The target is an N-acetyltransferase from Rhodobacterales, possibly a single domain of the full protein. Its binding site combines a loop near the N-terminus, a helix bearing both charged and hydrophobic side chains, and several neighbouring strands.

Target sequence: MSPRFPEFSRDMRAGEEGAVDDLLTRAYGDASAARVIGDLRRSGLVAGEVVLPYRGTIVGYYALSRMQAPDDLLCVGPMAIDPDWQRAGHGRRLIGLLAEWARLTKQGVIAKGPQGFFLRAGFRSVADDIAIAGPERDLPELRFPAALGR

The starting design is a 66-residue minibinder that meets this site with two helices and the loop that follows them.

Starting sequence: PDNLTPEEKDEELQRLFREALRRGFSQESAERILVRAMAAEPPRFPSRAGLDMDAVERRVRAALAQ

Structure prediction before any mutation:
């Protein structure tokens, strides 16, 4: 069988911001997530943006930003899978690869959101709606970028 | 090698990814083989900057040979 597969994930390229905004808008049903990533970019906190490509299109995305405190952690968000690609495990795999990277490089990565999804992707629960990938560590009071707190 | 653009590095990674799939690895296994090969000398973020693509290819091919 030759089922449709996304390609290997990669860094977002310059000029792809519009396609990413459109993806986020389709997945969230409004412009809220696109506004969040715009704010994060303007604040200078974005550490990286990753896309899941398919034949010249973008079908998945997540951003990593530096936490305001502690400043040696990254947080994930916004993230999306194209609605036409959802419920096929692509989000779990995309975020699971992030969790693997976090482990291999010893980079702490914080996720705020639905616990079931992040735990299935390989994150560990550390509070009600907070999960972490990477090394075990004590967590002080967490301060997320302002755009993600809205 | 050192002259590759980020786009050329991405093309090489896609070629290696497709080779892993062709050899029967699941998509998830292929992805983990590639990320492990990339992270052997980790960048500060999953970035193509600074990757030695000859070394990455050697590591991927060693993993694919089982």
């Amino acid at each position: 069988m030759s089922p449709r597969f996304p390609e290997f994930s990669r860094d977002m390229r310059a000029g792809e911001e519009g396609a990413v905004d459109d993806l986020l808008t389709r997945a969230y049903g409004d412009a809220s997530a696109a506004r969040v990533i715009g704010d994060l970019r303007r604040s200078g906190l974005v550490a990286g943006e990753v896309v899941l490509p398919y034949r010249g299109t973008i079908v998945g995305y997540y951003a990593l930003s530096r936490m305001q405190a502690p400043d040696d952690l990254l947080c994930v968000g916004p993230m999306a899978i194209d609605p036409d690609w959802q419920r096929a495990g692509h989000g779990r795999r995309l975020i699971g690869l992030l969790a693997e990277w976090a482990r291999l490089t010893k980079q702490g990565v914080i996720a705020k959101g639905p616990q079931g999804f992040f735990l299935r992707a390989g994150f560990r629960s550390v509070a009600d709606d907070i999960a972490i990938a990477g090394p075990e560590r004590d967590l002080p009071e967490l301060r997320f970028p302002a755009a993600l707190g809205r | 090698p050192d002259n590759l653009t980020p786009e050329e590095k991405d093309e090489e990674l896609q070629r290696l990814f497709r080779e892993a799939l062709r050899r029967g690895f699941s998509q998830e296994s292929a992805e983990r083989i590639l990320v492990r090969a990339m992270a052997a000398e980790p960048p500060r973020f999953p970035s193509r900057a600074g990757l030695d693509m000859d070394a990455v290819e050697r590591r991927v091919r060693a993993a694919l040979a089982q």

All structures and outcomes described here are computed predictions, and none has been measured in an experiment. Each step is compared with the parent sequence, meaning the best design up to that point.

## Step 1: Q27D, E28I and R32E

In binder helix 2, Gln27 lies against target Phe5 and Arg93 and hydrogen-bonds to the Pro6 backbone. Glu28 and Arg32 form salt bridges with target Arg92 and Glu100, respectively.

Replacing all three is predicted to be strongly deleterious, and no reliable binding pose emerges. Removing both salt bridges and placing an acid opposite Glu100 probably spoils the charge match, although the individual effects cannot be separated.

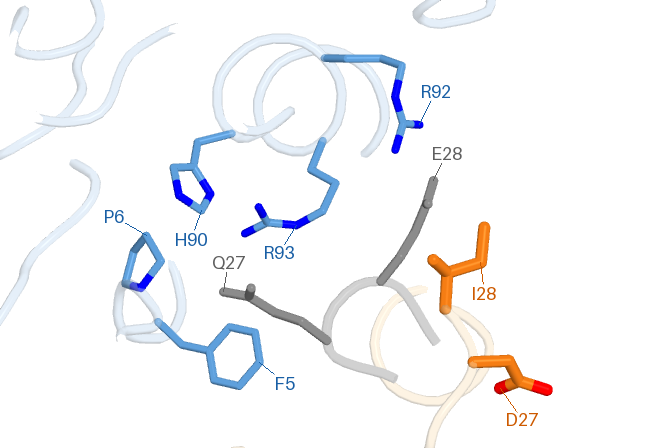
Q27D and E28I are overlaid on the parent's pose near target Phe5, Arg92 and Arg93, with old side chains gray, new ones orange and target residues blue. Only one of the repeated predictions is pictured each time, with dashes for its possible hydrogen bonds; the discussion ignores those that don't recur across predictions.

## Step 2: D10L, L34F and R48Y

All three binder positions face the target's N-terminal loop. Asp10 pairs with Arg13 and touches Arg10, Leu34 contacts Phe8, and Arg48 rests on Arg10 while hydrogen-bonding to the Ser9 backbone.

The predicted effect is strongly deleterious, leaving the binder without a dependable placement. Loss of an acid beside two target arginines is one plausible cause.

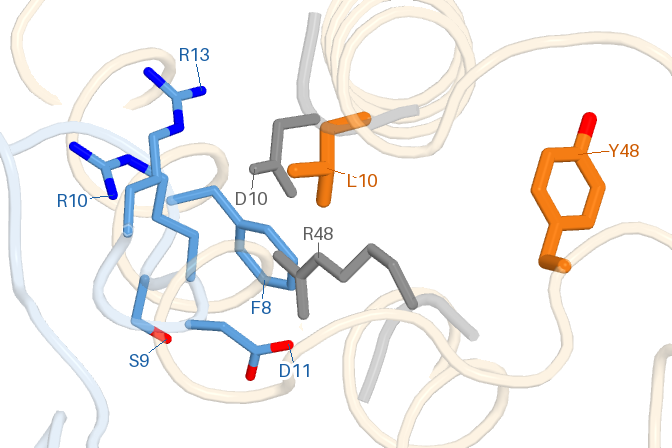
R48Y and D10L are overlaid on the parent's pose beside target Ser9, Arg10 and Arg13.

## Step 3: D10Y, E31Y and F45L

Binder Asp10, the partner of target Arg13, changes along with two other residues. Glu31 in helix 2 bridges to target Arg93 and touches Phe8 and Leu97, while the loop residue Phe45 contacts target Leu64 and Trp101.

This combination is predicted to be strongly deleterious. The pose shifts, with Tyr10 hydrogen-bonding to target Glu7, Tyr31 to the Arg93 backbone, and Leu45 settling against target Leu98, Trp101, Ala102 and Gln107. These new contacts apparently fail to make up for the original charge pairs.

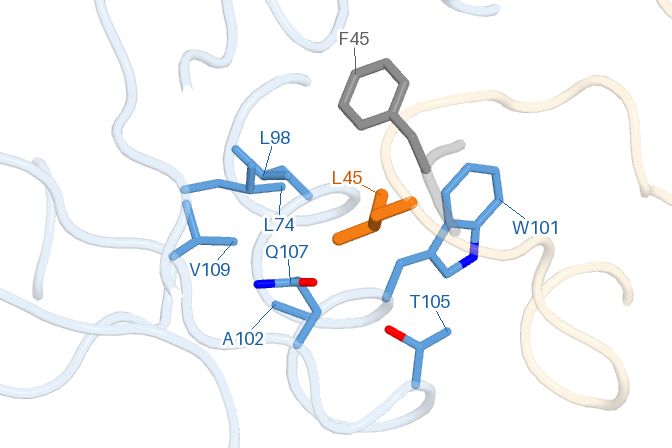
F45L is shown with target Leu98, Trp101, Ala102 and Gln107.

## Step 4: F17Y

Phe17 in binder helix 1 lies against target Glu7 and Phe8. Adding a hydroxyl is predicted to be neutral, so the parent sequence stays. Tyrosine makes the same contacts, suggesting that the shared ring does the work.

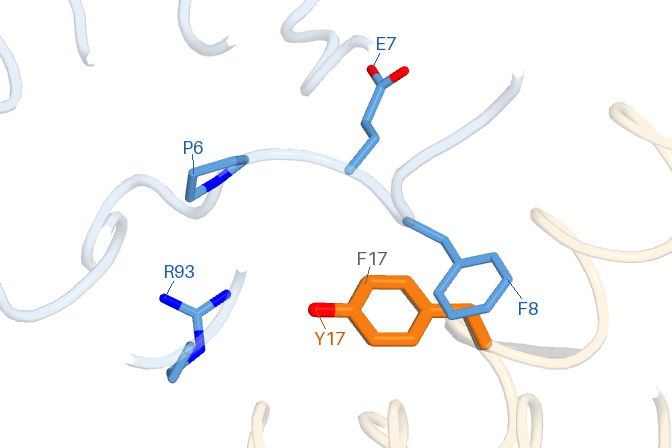
F17Y appears beside target Glu7 and Phe8.

## Step 5: R48Y

The binder's loop residue Arg48, which contacts target Arg10 and the Ser9 backbone, is now replaced alone. The prediction is neutral, and the replacement is not kept. Tyrosine loses the hydrogen bond but still touches Arg10, which gains a possibly compensating salt bridge to binder Asp10. By itself, then, R48Y does not explain step 2.

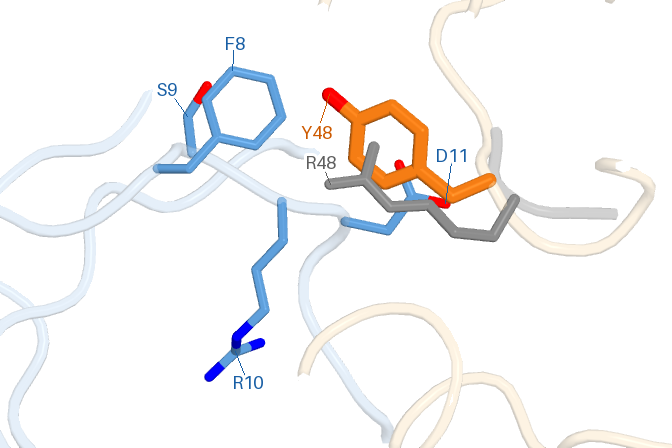
R48Y is shown next to target Ser9 and Arg10.

## Step 6: Q14M, R36L and R48M

Binder Gln14 and Arg48 hydrogen-bond to the target backbone at Phe8 and Ser9, respectively. Arg36 in helix 2 pairs with target Glu100 and touches Leu104.

Together, the replacements are predicted to be strongly deleterious, and the complex has no well-defined pose. The nonpolar side chains cannot reproduce these polar interactions, whose combined loss may be too much to absorb.

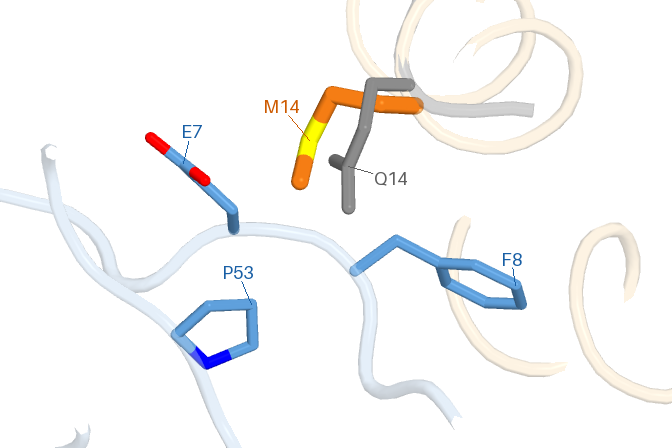
Q14M is overlaid on the parent's pose near target Glu7, Phe8 and Pro53.

## Step 7: R44M

Arg44 in the binder loop only grazes target Trp101. Methionine here is predicted to be neutral and is not adopted. It stays just as peripheral, which probably explains the result, although binder Pro46 picks up a contact with target Gly48.

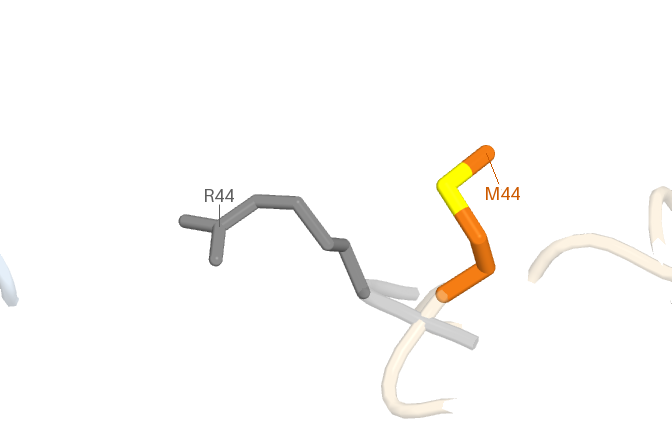
R44M is shown with no target residue near enough to draw.

## Step 8: E28D, E31L and L34F

Along binder helix 2, Glu28 pairs with target Arg92, Glu31 pairs with Arg93, and Leu34 leans on Phe8. The net predicted effect is neutral, leaving the parent sequence unchanged.

Asp28 now bridges to both arginines, Leu31 contacts target Phe8 and Arg93, and Phe34 stays on Phe8. The acid at position 31 thus seems dispensable in this setting, perhaps because Asp28 takes over its charge pairing while leucine preserves packing.

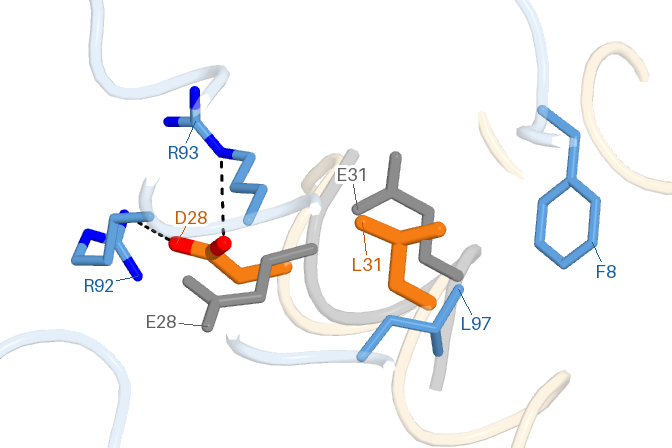
E31L and E28D are shown with target Phe8, Arg92, Arg93 and Leu97.

## Step 9: F45Q

Binder Phe45 sits against target Leu64 and Trp101. A polar glutamine is predicted to be neutral and is not carried forward. It makes no lasting target contact, implying that the ring contributes little in this parent sequence.

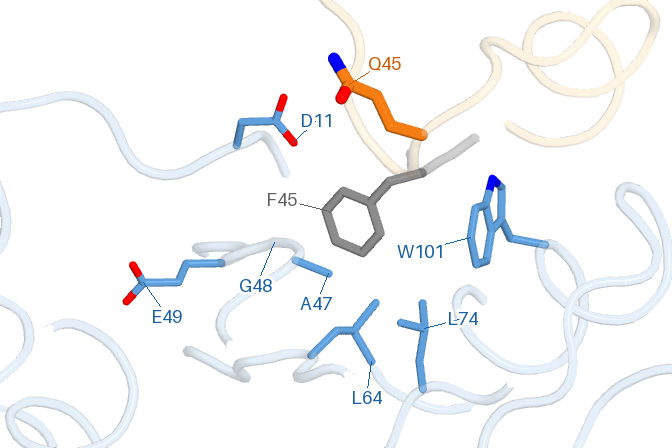
F45Q appears near target Leu64, Leu74 and Trp101.

## Step 10: E31K

This replacement reverses the charge of binder Glu31, which lies against target Phe8 and Leu97 and pairs with Arg93. It is predicted to be strongly deleterious, and no credible pose is found. Lysine probably turns attraction to Arg93 into repulsion.

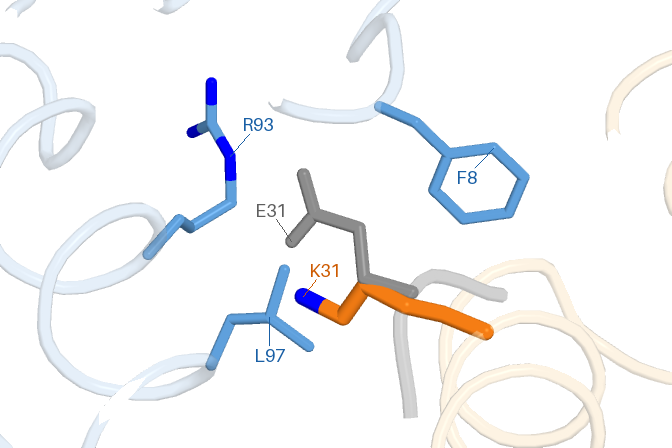
E31K is shown among target Phe8, Arg93 and Leu97.

## Step 11: V35F

Val35 in binder helix 2 fits against target Leu97 and Trp101. Enlarging it is predicted to be deleterious. Phenylalanine reaches the same residues, but binder Ala39 loses target Leu104, even as Pro46 gains target Gly48. The bulky ring may prop the binder and target helices apart.

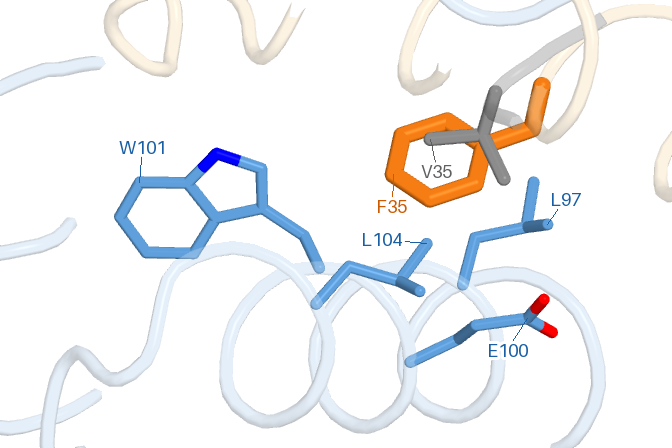
V35F faces target Leu97, Trp101 and Leu104.

## Step 12: F45P

Binder Phe45, the neighbour of target Leu64 and Trp101, next becomes proline. The predicted outcome is deleterious. Pro45 only brushes target Ala47 and Trp101, while binder Pro46 takes up contact with Leu64. Since glutamine removed the ring without penalty, proline's constraint on the backbone is the likelier cause.

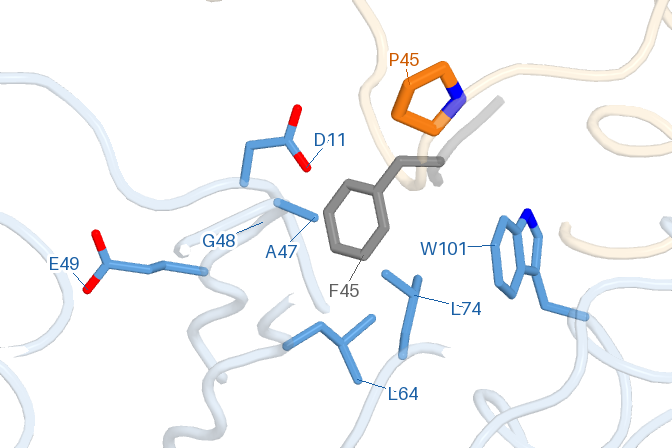
F45P is shown with target Ala47, Leu64 and Trp101.

## Step 13: P46F

Pro46 in the binder loop makes only marginal contact with target Asp11. Phenylalanine is predicted to be beneficial, and this variant becomes the parent sequence. The new ring reaches Val50 and Leu64 on the target's strands, probably covering hydrophobic surface that proline left unused.

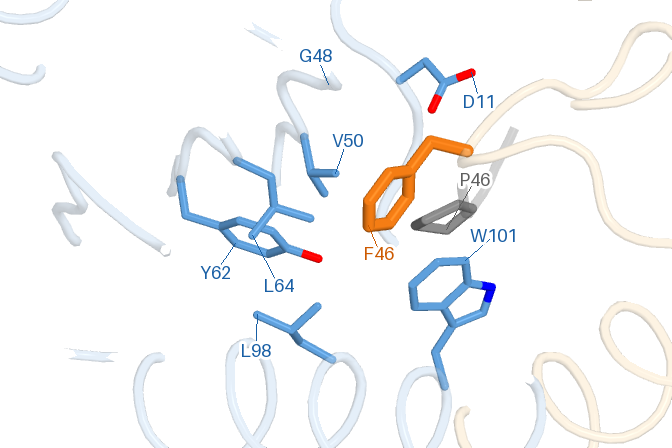
P46F is shown with target Val50, Tyr62, Leu64 and Trp101.

## Step 14: D10K

Asp10 in binder helix 1 touches target Arg10 and forms a salt bridge with Arg13. Reversing its charge has a strongly deleterious predicted effect, with no trustworthy pose. Repulsion from the arginines is likely, and loss of the same acid may also have contributed in steps 2 and 3.

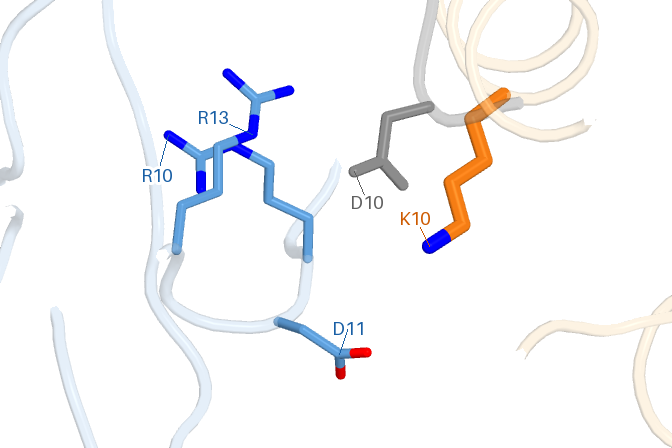
D10K is overlaid on the parent's pose beside target Arg10, Asp11 and Arg13.

## Step 15: E31T

Binder Glu31, in contact with target Phe8, Arg93 and Leu97, gives way to a short, uncharged residue. Threonine is predicted to be strongly deleterious, and the binder cannot be placed with confidence. It may supply neither glutamate's charge nor leucine's packing, and its β-branched shape is less suited to a helix.

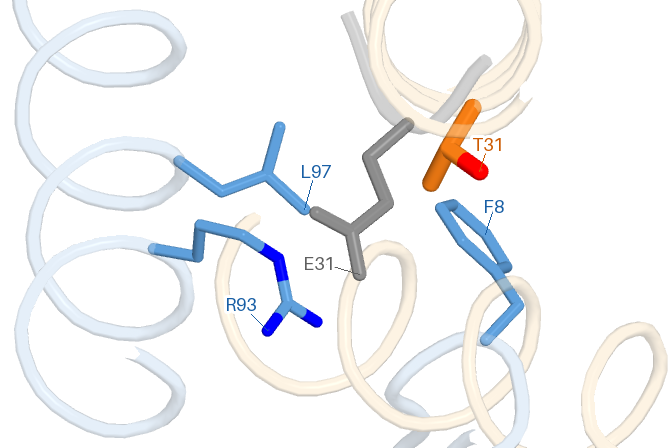
E31T appears with target Phe8, Arg93 and Leu97.

## Step 16: P1S, F17Y and P42S

In the current parent sequence, the loop residues Pro1 and Pro42 have no persistent target contact, while Phe17 touches target Glu7 and Phe8. The set is predicted to be beneficial, and all three replacements are carried forward.

Tyr17 keeps the same partners, neither serine engages the target, and binder Pro43 loses contact with target Thr105. The contacts do not explain the gain. F17Y alone was neutral in the earlier parent sequence, and no single replacement can be credited.

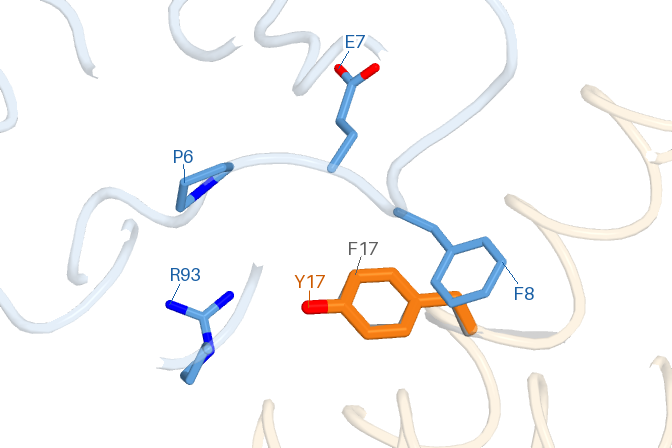
F17Y is shown near target Pro6, Glu7, Phe8 and Arg93.

## Step 17: F45L

Binder Phe45 now lies against target Ala47, Gly48, Leu64, Leu74 and Trp101. Leucine is predicted to be neutral, so phenylalanine remains. The smaller side chain retains Leu64 and Trp101, and binder Leu21 gains a contact with target Phe5. Again, position 45 does not appear to need a ring.

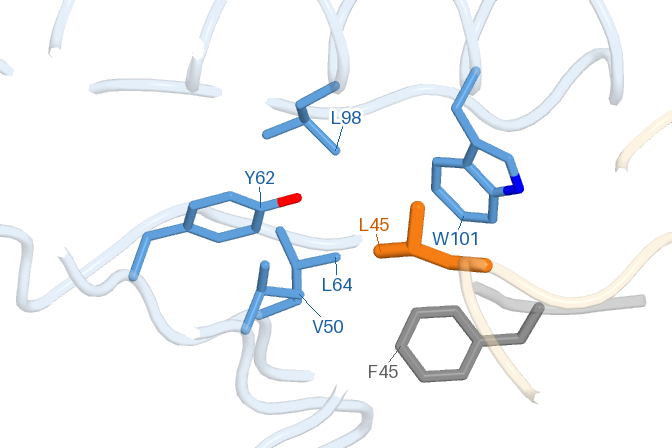
F45L is shown near target Leu64 and Trp101, with the parent binder overlaid on the new pose.

## What the predictions favor

The best design carries P1S, F17Y, P42S and P46F. It is predicted to be far better than the starting design, and its interface is modelled with confidence.

Final sequence: SDNLTPEEKDEELQRLYREALRRGFSQESAERILVRAMAAESPRFFSRAGLDMDAVERRVRAALAQ

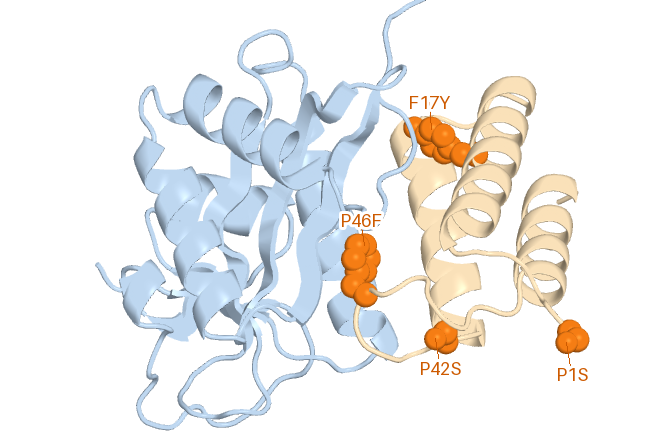
The whole final complex is shown with the target pale blue, the binder pale orange and side chains that differ from the start as orange spheres.

The predictions favor a binder that matches the target's charges around a hydrophobic centre. The clearest cases are binder Asp10, beside target Arg10 and Arg13, and binder Glu31, beside Arg93. Leucine at position 31 is tolerated in combination with Asp28 and Phe34. An acid at binder position 28, arginines at 32 and 36 opposite target Glu100, and the backbone hydrogen bond made by binder Gln14 also fit, although their support comes only from combined replacements.

For packing, the favored design surrounds target Phe8 with Leu13, an aromatic residue at 17, Leu34 and Met38. It keeps a compact Val35 against target Leu97 and Trp101, and extends Phe46 onto target Val50, Tyr62 and Trp101. Binder positions 44, 45 and 48 are more permissive. The changes to avoid are lysine at 10 or 31, threonine at 31, a bulky ring at 35, proline at 45, and the removal of several polar contacts at once.